Engineer: A phenylalanine on a helix stands out at this site, the only aromatic among aliphatic, polar and charged neighbours. The target is a Bacteroidota cytochrome c of the mono- and diheme group, and the binder is a nanobody.

Target sequence: MKKIILTGVALSAALSFLAAQTKKPVAGSSVARGKKVYEQYCLTCHQVDGSGVPHLNPPLIKTTFVLGEKPALVQVILKGMQSSVPIDDEYYSNNMPPHNFLKDQEIADVLTYVRNNFGNKAGAVTAAEVKAIRAKN

Starting nanobody: EVQLVESGGGLVQAGGSLRLSCAASGSIDIYLDSRWYRQAPGKQRELVASINSRGITKYVDSVKGRFTISRDNAENTLYLQMNSLKPEDTAVYYCWDLILGYDIEPYWGQGTQVTVSS

Structure prediction before any mutation:
């Protein structure tokens, strides 16, 4: 007569365990995916530490662009940027080429990485935000 | 294309006040960085004040506490309120705006003369 009560408790524990597993973080966070995009397309100019190259390529560390308006930052990726645009009162002689060949998610991921690496702390960029900006072009 | 037009310059006695305006027109999405520069005769142009899209301001030390930069986005106008003016403030004042429109581009105004007499 004690066998039926133990079966009910075991079933409830199994359901609780399944519910806990559905809340685990998704592998391949935006930052982790963004790091791979950075290494492939951005690192040569902006360096592994985001320092850029003095007078040639701007740094990414705590700059007004990187920490600033997401629509402007997305447009820098899509359309590039001319050397006539100053970065925090400094001019850099190399133009940034357009990277509009990147998918919306890849742009979102690399910008999220940059905005949350090199000592930066800022909000994430979503693929929907990138898509909306690209549509203006 | 964006155009910037300055106004409000003129002749004023030392200790007086002027308010410069810079009216922007054209296709403007975001004012990313707005600035006033000045250039006195025989000197290099210098930054006077800046205001970014989040309202964060910066001033050169010589004008702190006397000058106030502000922007009215509804009127598309950048302001420089200049109080306690000194003869050393005599210069041509230029507005400069980094604007997200179709592209991200900087724009200059034509300049307005400010002359402070003692």
């Amino acid at each position: 007569m004690k066998k039926i009560i133990l079966t009910g408790v075991a079933l409830s524990a199994a359901l609780s365990f399944l519910a806990a597993q559905t809340k685990k973080p998704v592998a391949g966070s935006s930052v982790a995916r963004g790091k791979k995009v950075y290494e492939q397309y951005c690192l040569t100019c902006h360096q592994v530490d985001g320092s850029g190259v003095p007078h040639l390529n701007p740094p990414l560390i705590k700059t007004t662009f990187v920490l600033g308006e997401k629509p402007a930052l997305v447009q820098v990726i899509l359309k590039g940027m001319q050397s006539s645009v100053p970065i925090d009162d400094e001019y850099y002689s190399n133009n940034m080429p357009p990277h509009n060949f990147l998918k919306d998610q890849e742009i979102a991921d690399v910008l999220t990485y940059v905005r949350n690496n090199f000592g930066n702390k800022a909000g994430a960029v979503t693929a929907a935000e990138v898509k909306a900006i690209r549509a203006k072009n | 294309e964006v155009q910037l037009v300055e106004s409000g310059g003129g002749l004023v006695q030392a200790g007086g006040s002027l308010r410069l305006s810079c009216a922007a027109s054209g296709s403007i999405d975001i004012y990313l960085d707005s600035r006033w520069y000045r250039q006195a005769p025989g000197k290099q142009r210098e930054l006077v004040a800046s205001i970014n899209s989040r309202g964060i301001t910066k001033y050169v030390d010589s004008v702190k506490g006397r000058f106030t930069i502000s922007r009215d986005n509804a009127e598309n106008t950048l302001y420089l309120q200049m109080n306690s003016l000194k003869p050393e403030d005599t210069a041509v004042y230029y507005c400069w705006d980094l604007i997200l429109g179709y592209d991200i581009e900087p724009y200059w105004g034509q300049g307005t003369q400010v002359t402070v007499s003692s």

Numbering runs sequentially along each chain, with no antibody scheme. How do the two meet?

Analyst: Every structure and binding effect here is computed, not measured, and may be mistaken. That phenylalanine is target Phe65, which forms a hydrophobic surface with Pro71, Ala72, Val85 and Pro86. The binder covers it with Ile30 and Leu32 from CDR1 and Trp96, Leu98, Leu100 and Ile104 from CDR3. Binder Asp29, Arg35 and Asp103 add salt bridges.

Engineer: What happens with D29I, R35P, Y102L and I104L together?

Analyst: Predicted affinity falls sharply. Binder Asp29 and Arg35 normally pair with target Lys136 and Asp89, while Tyr102 meets target Lys79 and Ile104 sits on the hydrophobic surface. The mutant cannot be placed reliably. Removing those charges may contribute, but no mutation is isolated.

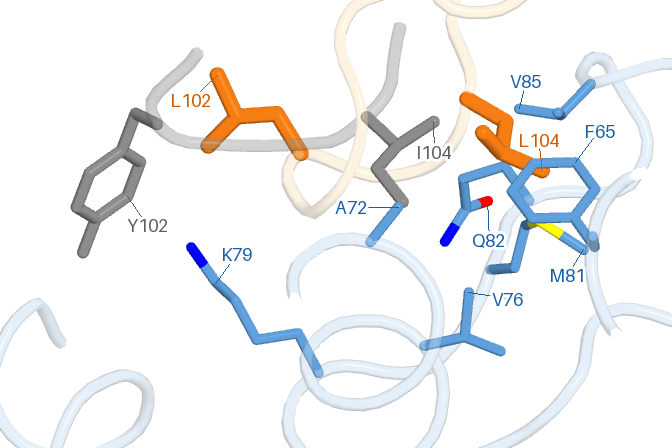
I104L and Y102L laid onto the earlier pose, with old side chains gray, new ones orange and target residues, including Phe65 and Lys79, blue. These views use one predicted model apiece and draw its polar contacts as dashes; the description keeps to bonds found in a majority of the models.

Engineer: And I30N alone, in CDR1?

Analyst: It brings a large fall in predicted affinity. Ile30 rests against target Glu69 and Pro71, and with asparagine no dependable binding mode emerges. A polar amide is probably a poor partner for the proline ring.

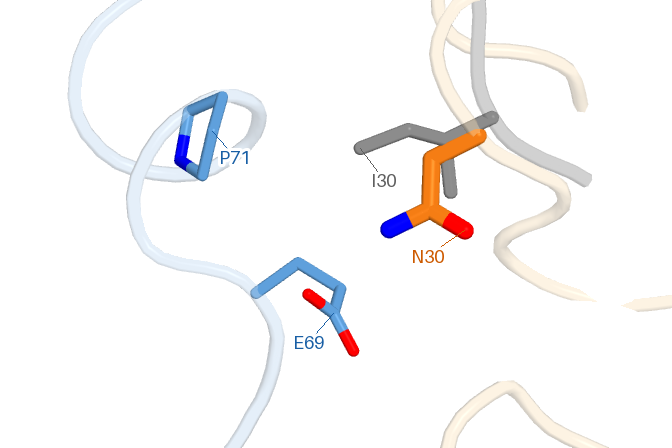
I30N beside target Glu69 and Pro71.

Engineer: What about S53T, L100V, Y102F and I104L?

Analyst: Predicted affinity falls steeply. Ser53, in CDR2, hydrogen-bonds to target Glu69, and Leu100 lies against target Pro71, Ala72 and Gln75. The mutant's placement is uncertain. Each mutation is conservative, which suggests that exact shape matters somewhere among them.

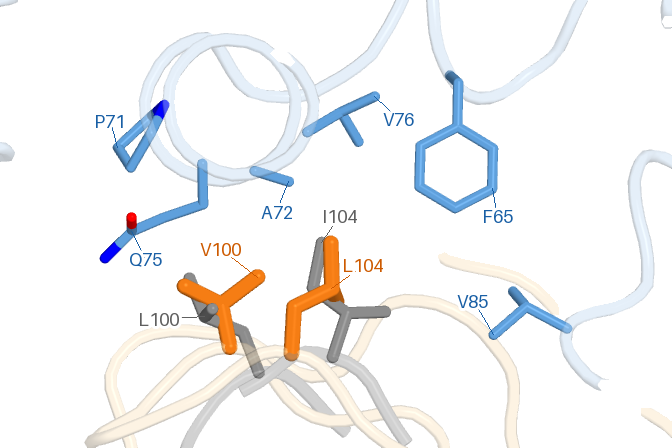
I104L and L100V near target Phe65, Pro71 and Ala72.

Engineer: How does D103K, a charge reversal in CDR3, fare?

Analyst: Predicted affinity rises, and this mutant becomes the working design. Asp103 forms a salt bridge with target Lys79, whereas Lys103 has no lasting partner. The contacts don't explain the gain, though exposed salt bridges often contribute little because water competes for both charges.

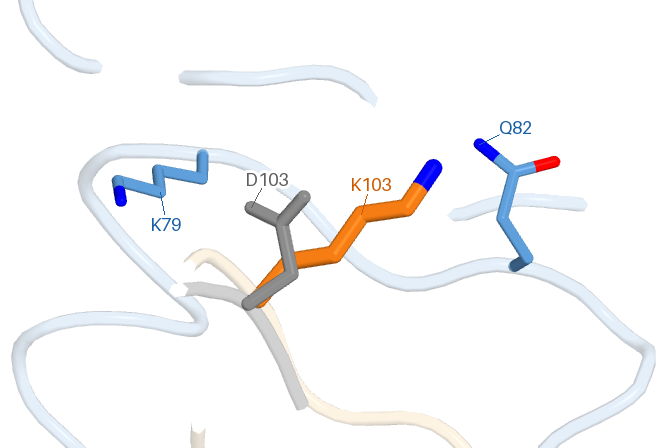
D103K near target Lys79 and Gln82.

Engineer: What does R35T do?

Analyst: Here predicted affinity falls. Arg35 reaches target Asp89 to form a salt bridge, while the short, neutral threonine keeps no stable contact. This charge pair does seem useful, and arginine stays.

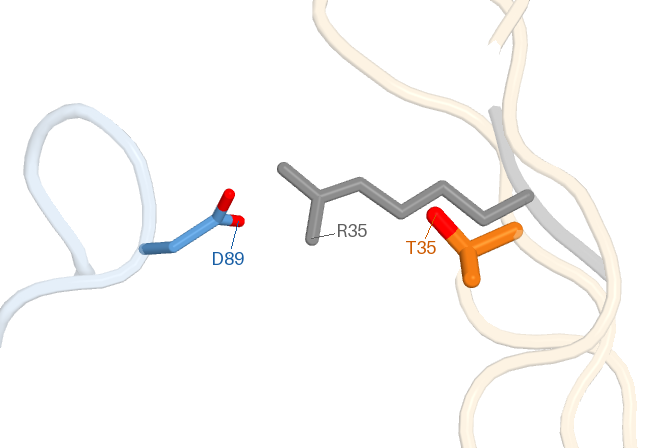
R35T with target Asp89.

Engineer: And L32F with K58I?

Analyst: The fall in predicted affinity is large. Leu32 fits against target Glu69 and Ala72, and Lys58, in CDR2, has no regular target partner. The mutant lacks a trustworthy pose. A rigid ring may crowd the leucine's spot, but K58I could also be responsible.

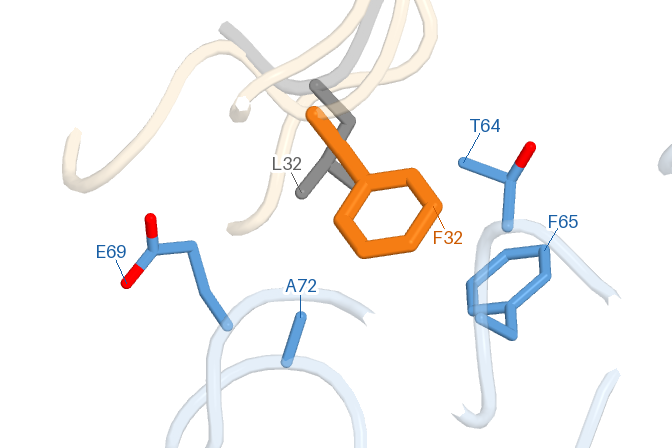
L32F near target Phe65, Glu69 and Ala72.

Engineer: How about L32V, S53D, Y102W and E105D?

Analyst: Predicted affinity falls a long way. Val32 shifts to target Phe65, Asp53 hydrogen-bonds to the backbone of target Glu69, and Trp102 reaches target Asn137. Position 105 stays unengaged, and Ile104 loses target Val85. That loss, or placing an acid beside Glu69, may outweigh the new contacts.

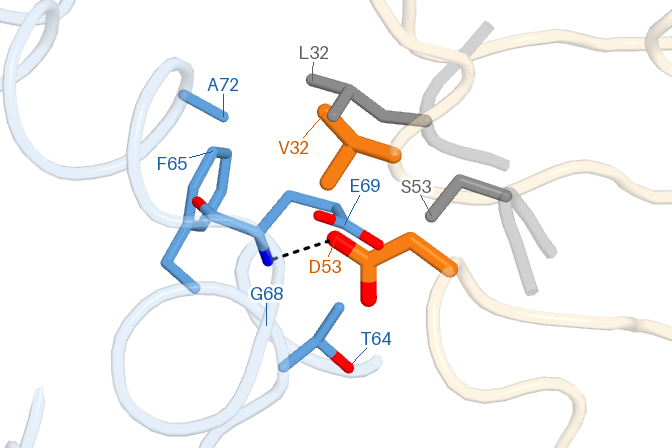
S53D and L32V near target Phe65, Gly68 and Glu69.

Engineer: What comes of R35H, S53D, Y102F and E105R?

Analyst: A steep fall in predicted affinity. The mutant gives up the arginine that pairs with target Asp89 and again puts an acid where Ser53 meets target Glu69. Either could hurt, but its geometry is too uncertain to tell.

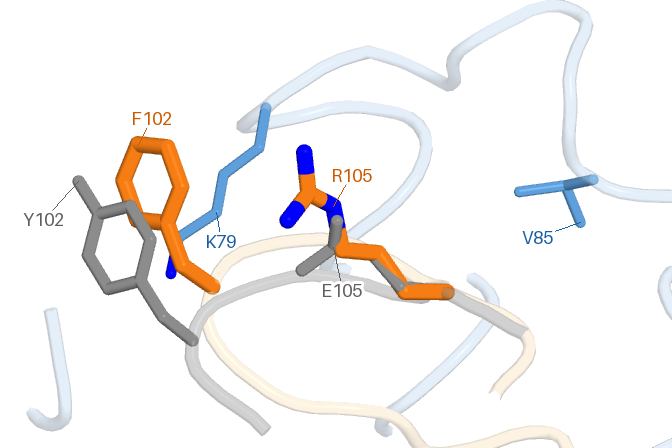
Y102F and E105R laid onto the earlier pose, with target Lys79 and Val85.

Engineer: And S53R by itself?

Analyst: Predicted affinity falls. Serine's hydrogen bond to target Glu69 becomes a salt bridge, and Leu32 gains contact with target Phe65, so the contacts don't account for the result. Confining a long, flexible arginine may cost more than the pairing returns.

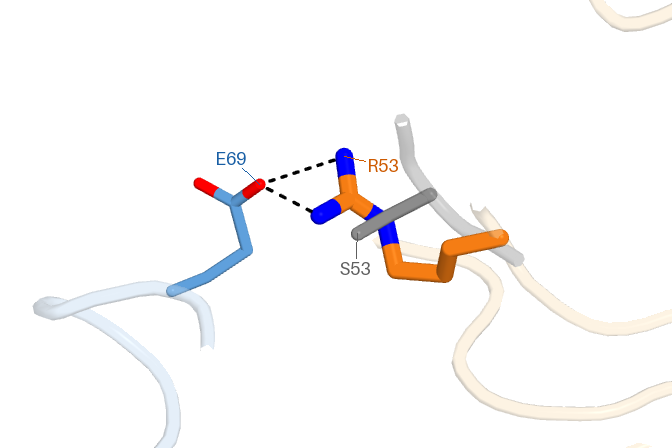
S53R beside target Glu69.

Engineer: What about W96F and L98F, in CDR3?

Analyst: With those, predicted affinity falls heavily. Trp96 leans on target Pro86, and Leu98 on target Phe65 and Val85. The mutant has no reliable placement. One side chain shrinks and the other grows, so hydrophobic character alone appears insufficient.

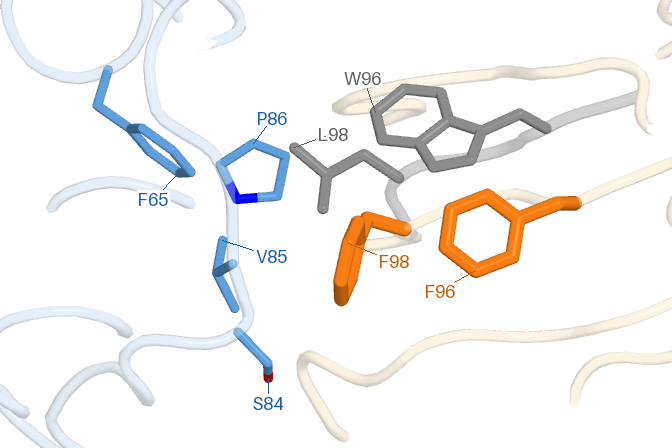
L98F and W96F near target Phe65, Val85 and Pro86.

Engineer: And L98W with Y102K?

Analyst: Predicted affinity again falls sharply, and the mutant's contacts cannot be assigned. Tryptophan may be too bulky for Leu98's place by target Phe65, while Lys102 would bring a like charge toward target Lys79, which the tyrosine touches.

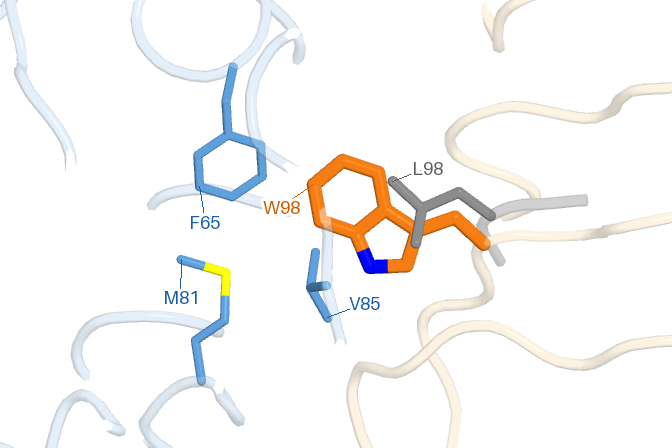
L98W near target Phe65, Met81 and Val85.

Engineer: How do D29Y, K103R, I104V and P106I fare?

Analyst: Predicted affinity rises, and all four enter the working design. Tyr29 trades the salt bridge with target Lys136 for packing against that lysine, Pro71 and Ile133. Arg103 lies along target Lys79. Val104 keeps target Phe65 and Ala72 but exchanges Val85 for Val76. Ile106 settles against target Val85 and Pro86, where proline only grazes the loop. Tyr102's backbone hydrogen bond also moves from target Lys79 to Gln75. Broader nonpolar contact plausibly helps, though no single mutation can take the credit.

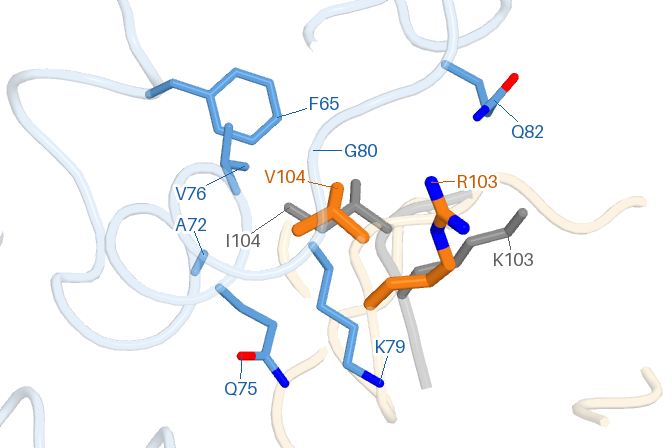
I104V and K103R near target Phe65, Ala72, Val76 and Lys79.

Engineer: What follows from I30L, R35S, Y102F and R103K?

Analyst: Predicted affinity falls far, and no clear pose remains. The mutant reshapes Ile30 beside target Pro71 and removes the partner of target Asp89. The latter echoes R35T, although the other mutations may contribute.

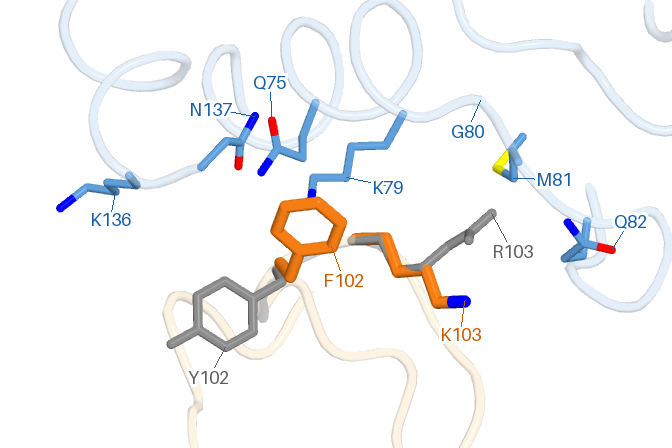
Y102F and R103K laid onto the earlier pose, near target Gln75 and Lys79.

Engineer: And R103N with I106E?

Analyst: There is a large fall in predicted affinity. Asn103 still touches target Lys79, but Glu106 only brushes target Ser84 and Pro86, giving up isoleucine's contact with Val85. Tyr29 also loses target Pro71. A carboxylate probably suits the Val85 patch poorly, though it is not tested alone.

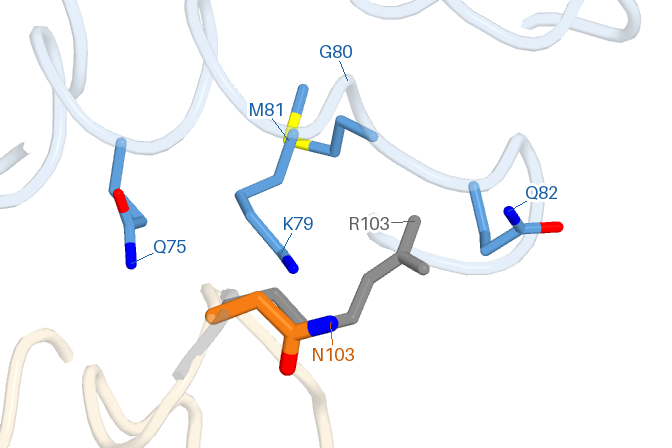
R103N near target Gln75, Lys79 and Gln82.

Engineer: What does L98Y do alone?

Analyst: Predicted affinity falls steeply. Leu98 sits against target Phe65, and the tyrosine mutant cannot be positioned with confidence. This isolates what the phenylalanine and tryptophan mutants suggest: there seems to be too little room for an aromatic ring.

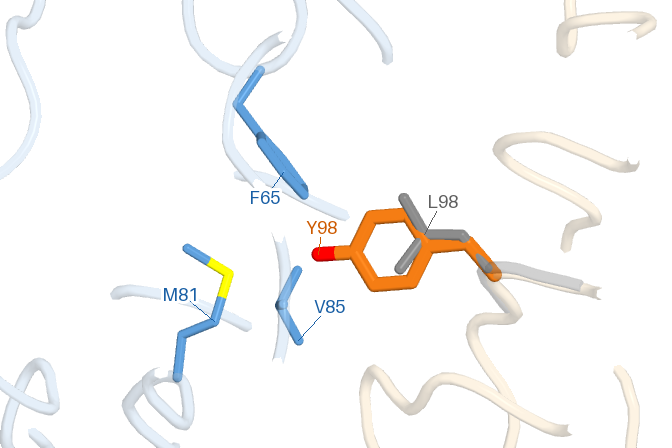
L98Y laid onto the earlier pose, with target Phe65, Met81 and Val85.

Engineer: How about Y29E, I30P, S53G and L100M?

Analyst: Predicted affinity falls greatly. Tyr29, Ile30 and Leu100 all meet target Pro71, and glycine lacks the hydroxyl that Ser53 offers target Glu69. With no credible pose, disrupted packing around that proline is only a possible cause.

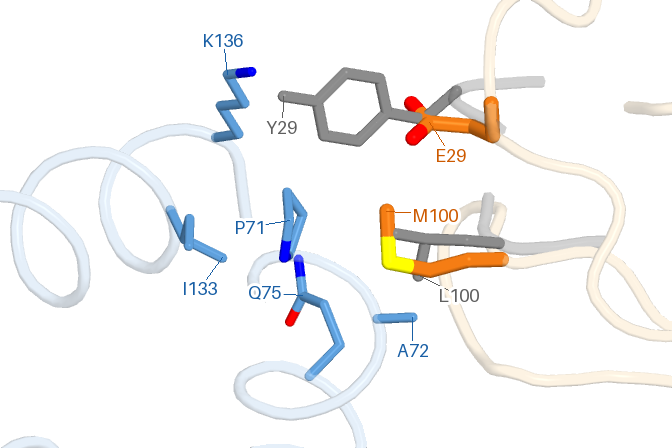
L100M and Y29E near target Pro71, Gln75 and Lys136.

Engineer: And Y102R with I106V?

Analyst: This pair makes predicted affinity rise and joins the working design. Arg102 keeps the backbone hydrogen bond to target Gln75, while Val106 retains target Val85 and lets go of Pro86. These contacts offer no clear reason for the gain.

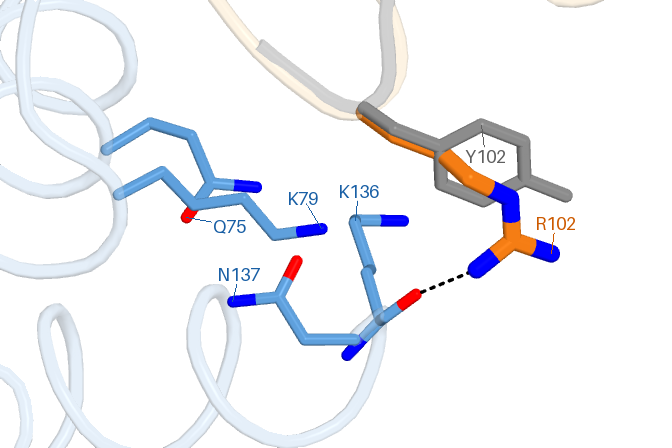
Y102R near target Gln75, Lys79 and Asn137.

Engineer: What happens with R102G?

Analyst: Predicted affinity is essentially unchanged, so arginine stays. Gly102 makes backbone hydrogen bonds to target Gln75 and now Lys79, while Tyr29 loses target Ile133. Position 102 seems to work largely through its backbone.

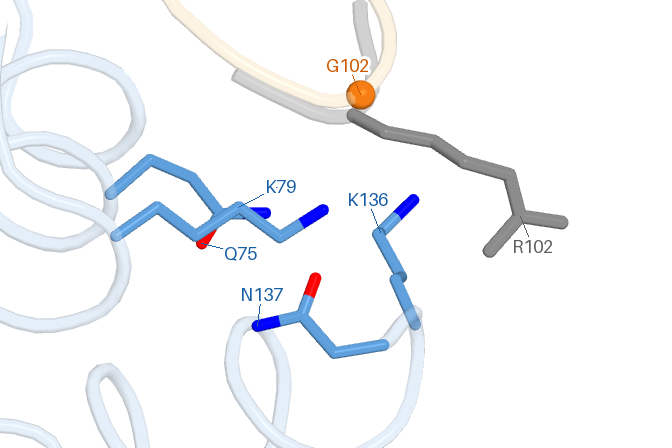
R102G near target Gln75, Lys79 and Asn137.

Engineer: Which design is best overall?

Analyst: The one carrying D29Y, Y102R, D103R, I104V and P106V relative to the start. Its predicted affinity is far higher, and its modelled interface is moderately confident.

Final sequence: EVQLVESGGGLVQAGGSLRLSCAASGSIYIYLDSRWYRQAPGKQRELVASINSRGITKYVDSVKGRFTISRDNAENTLYLQMNSLKPEDTAVYYCWDLILGRRVEVYWGQGTQVTVSS

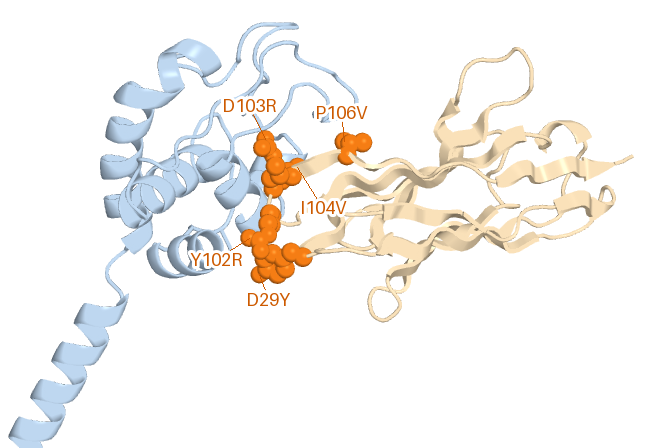
The final complex, with the target pale blue, the binder pale orange and side chains that differ from the start as orange spheres.

Engineer: So what does this target want from a binder?

Analyst: The predictions favor a closely fitted aliphatic centre: Leu98 and Val104 against target Phe65, with Ile30, Leu32 and Leu100 around target Pro71 and Ala72. Further out, they favor nonpolar packing, with Tyr29 by target Ile133 and Lys136, Trp96 on target Pro86 and Val106 on target Val85. The preferred polar anchors are Arg35 for target Asp89 and a small serine at 53 for target Glu69. Position 102 can do without a side chain, and 103 needs no acid for target Lys79.

Single mutations argue against asparagine at 30, threonine at 35, arginine at 53 and tyrosine at 98. Combined mutants caution, less firmly, against other aromatics at 98, phenylalanine at 32 and acids at 53 or 106. A salt bridge alone is a poor guide here, since predicted affinity can rise when one is lost and fall when one is gained.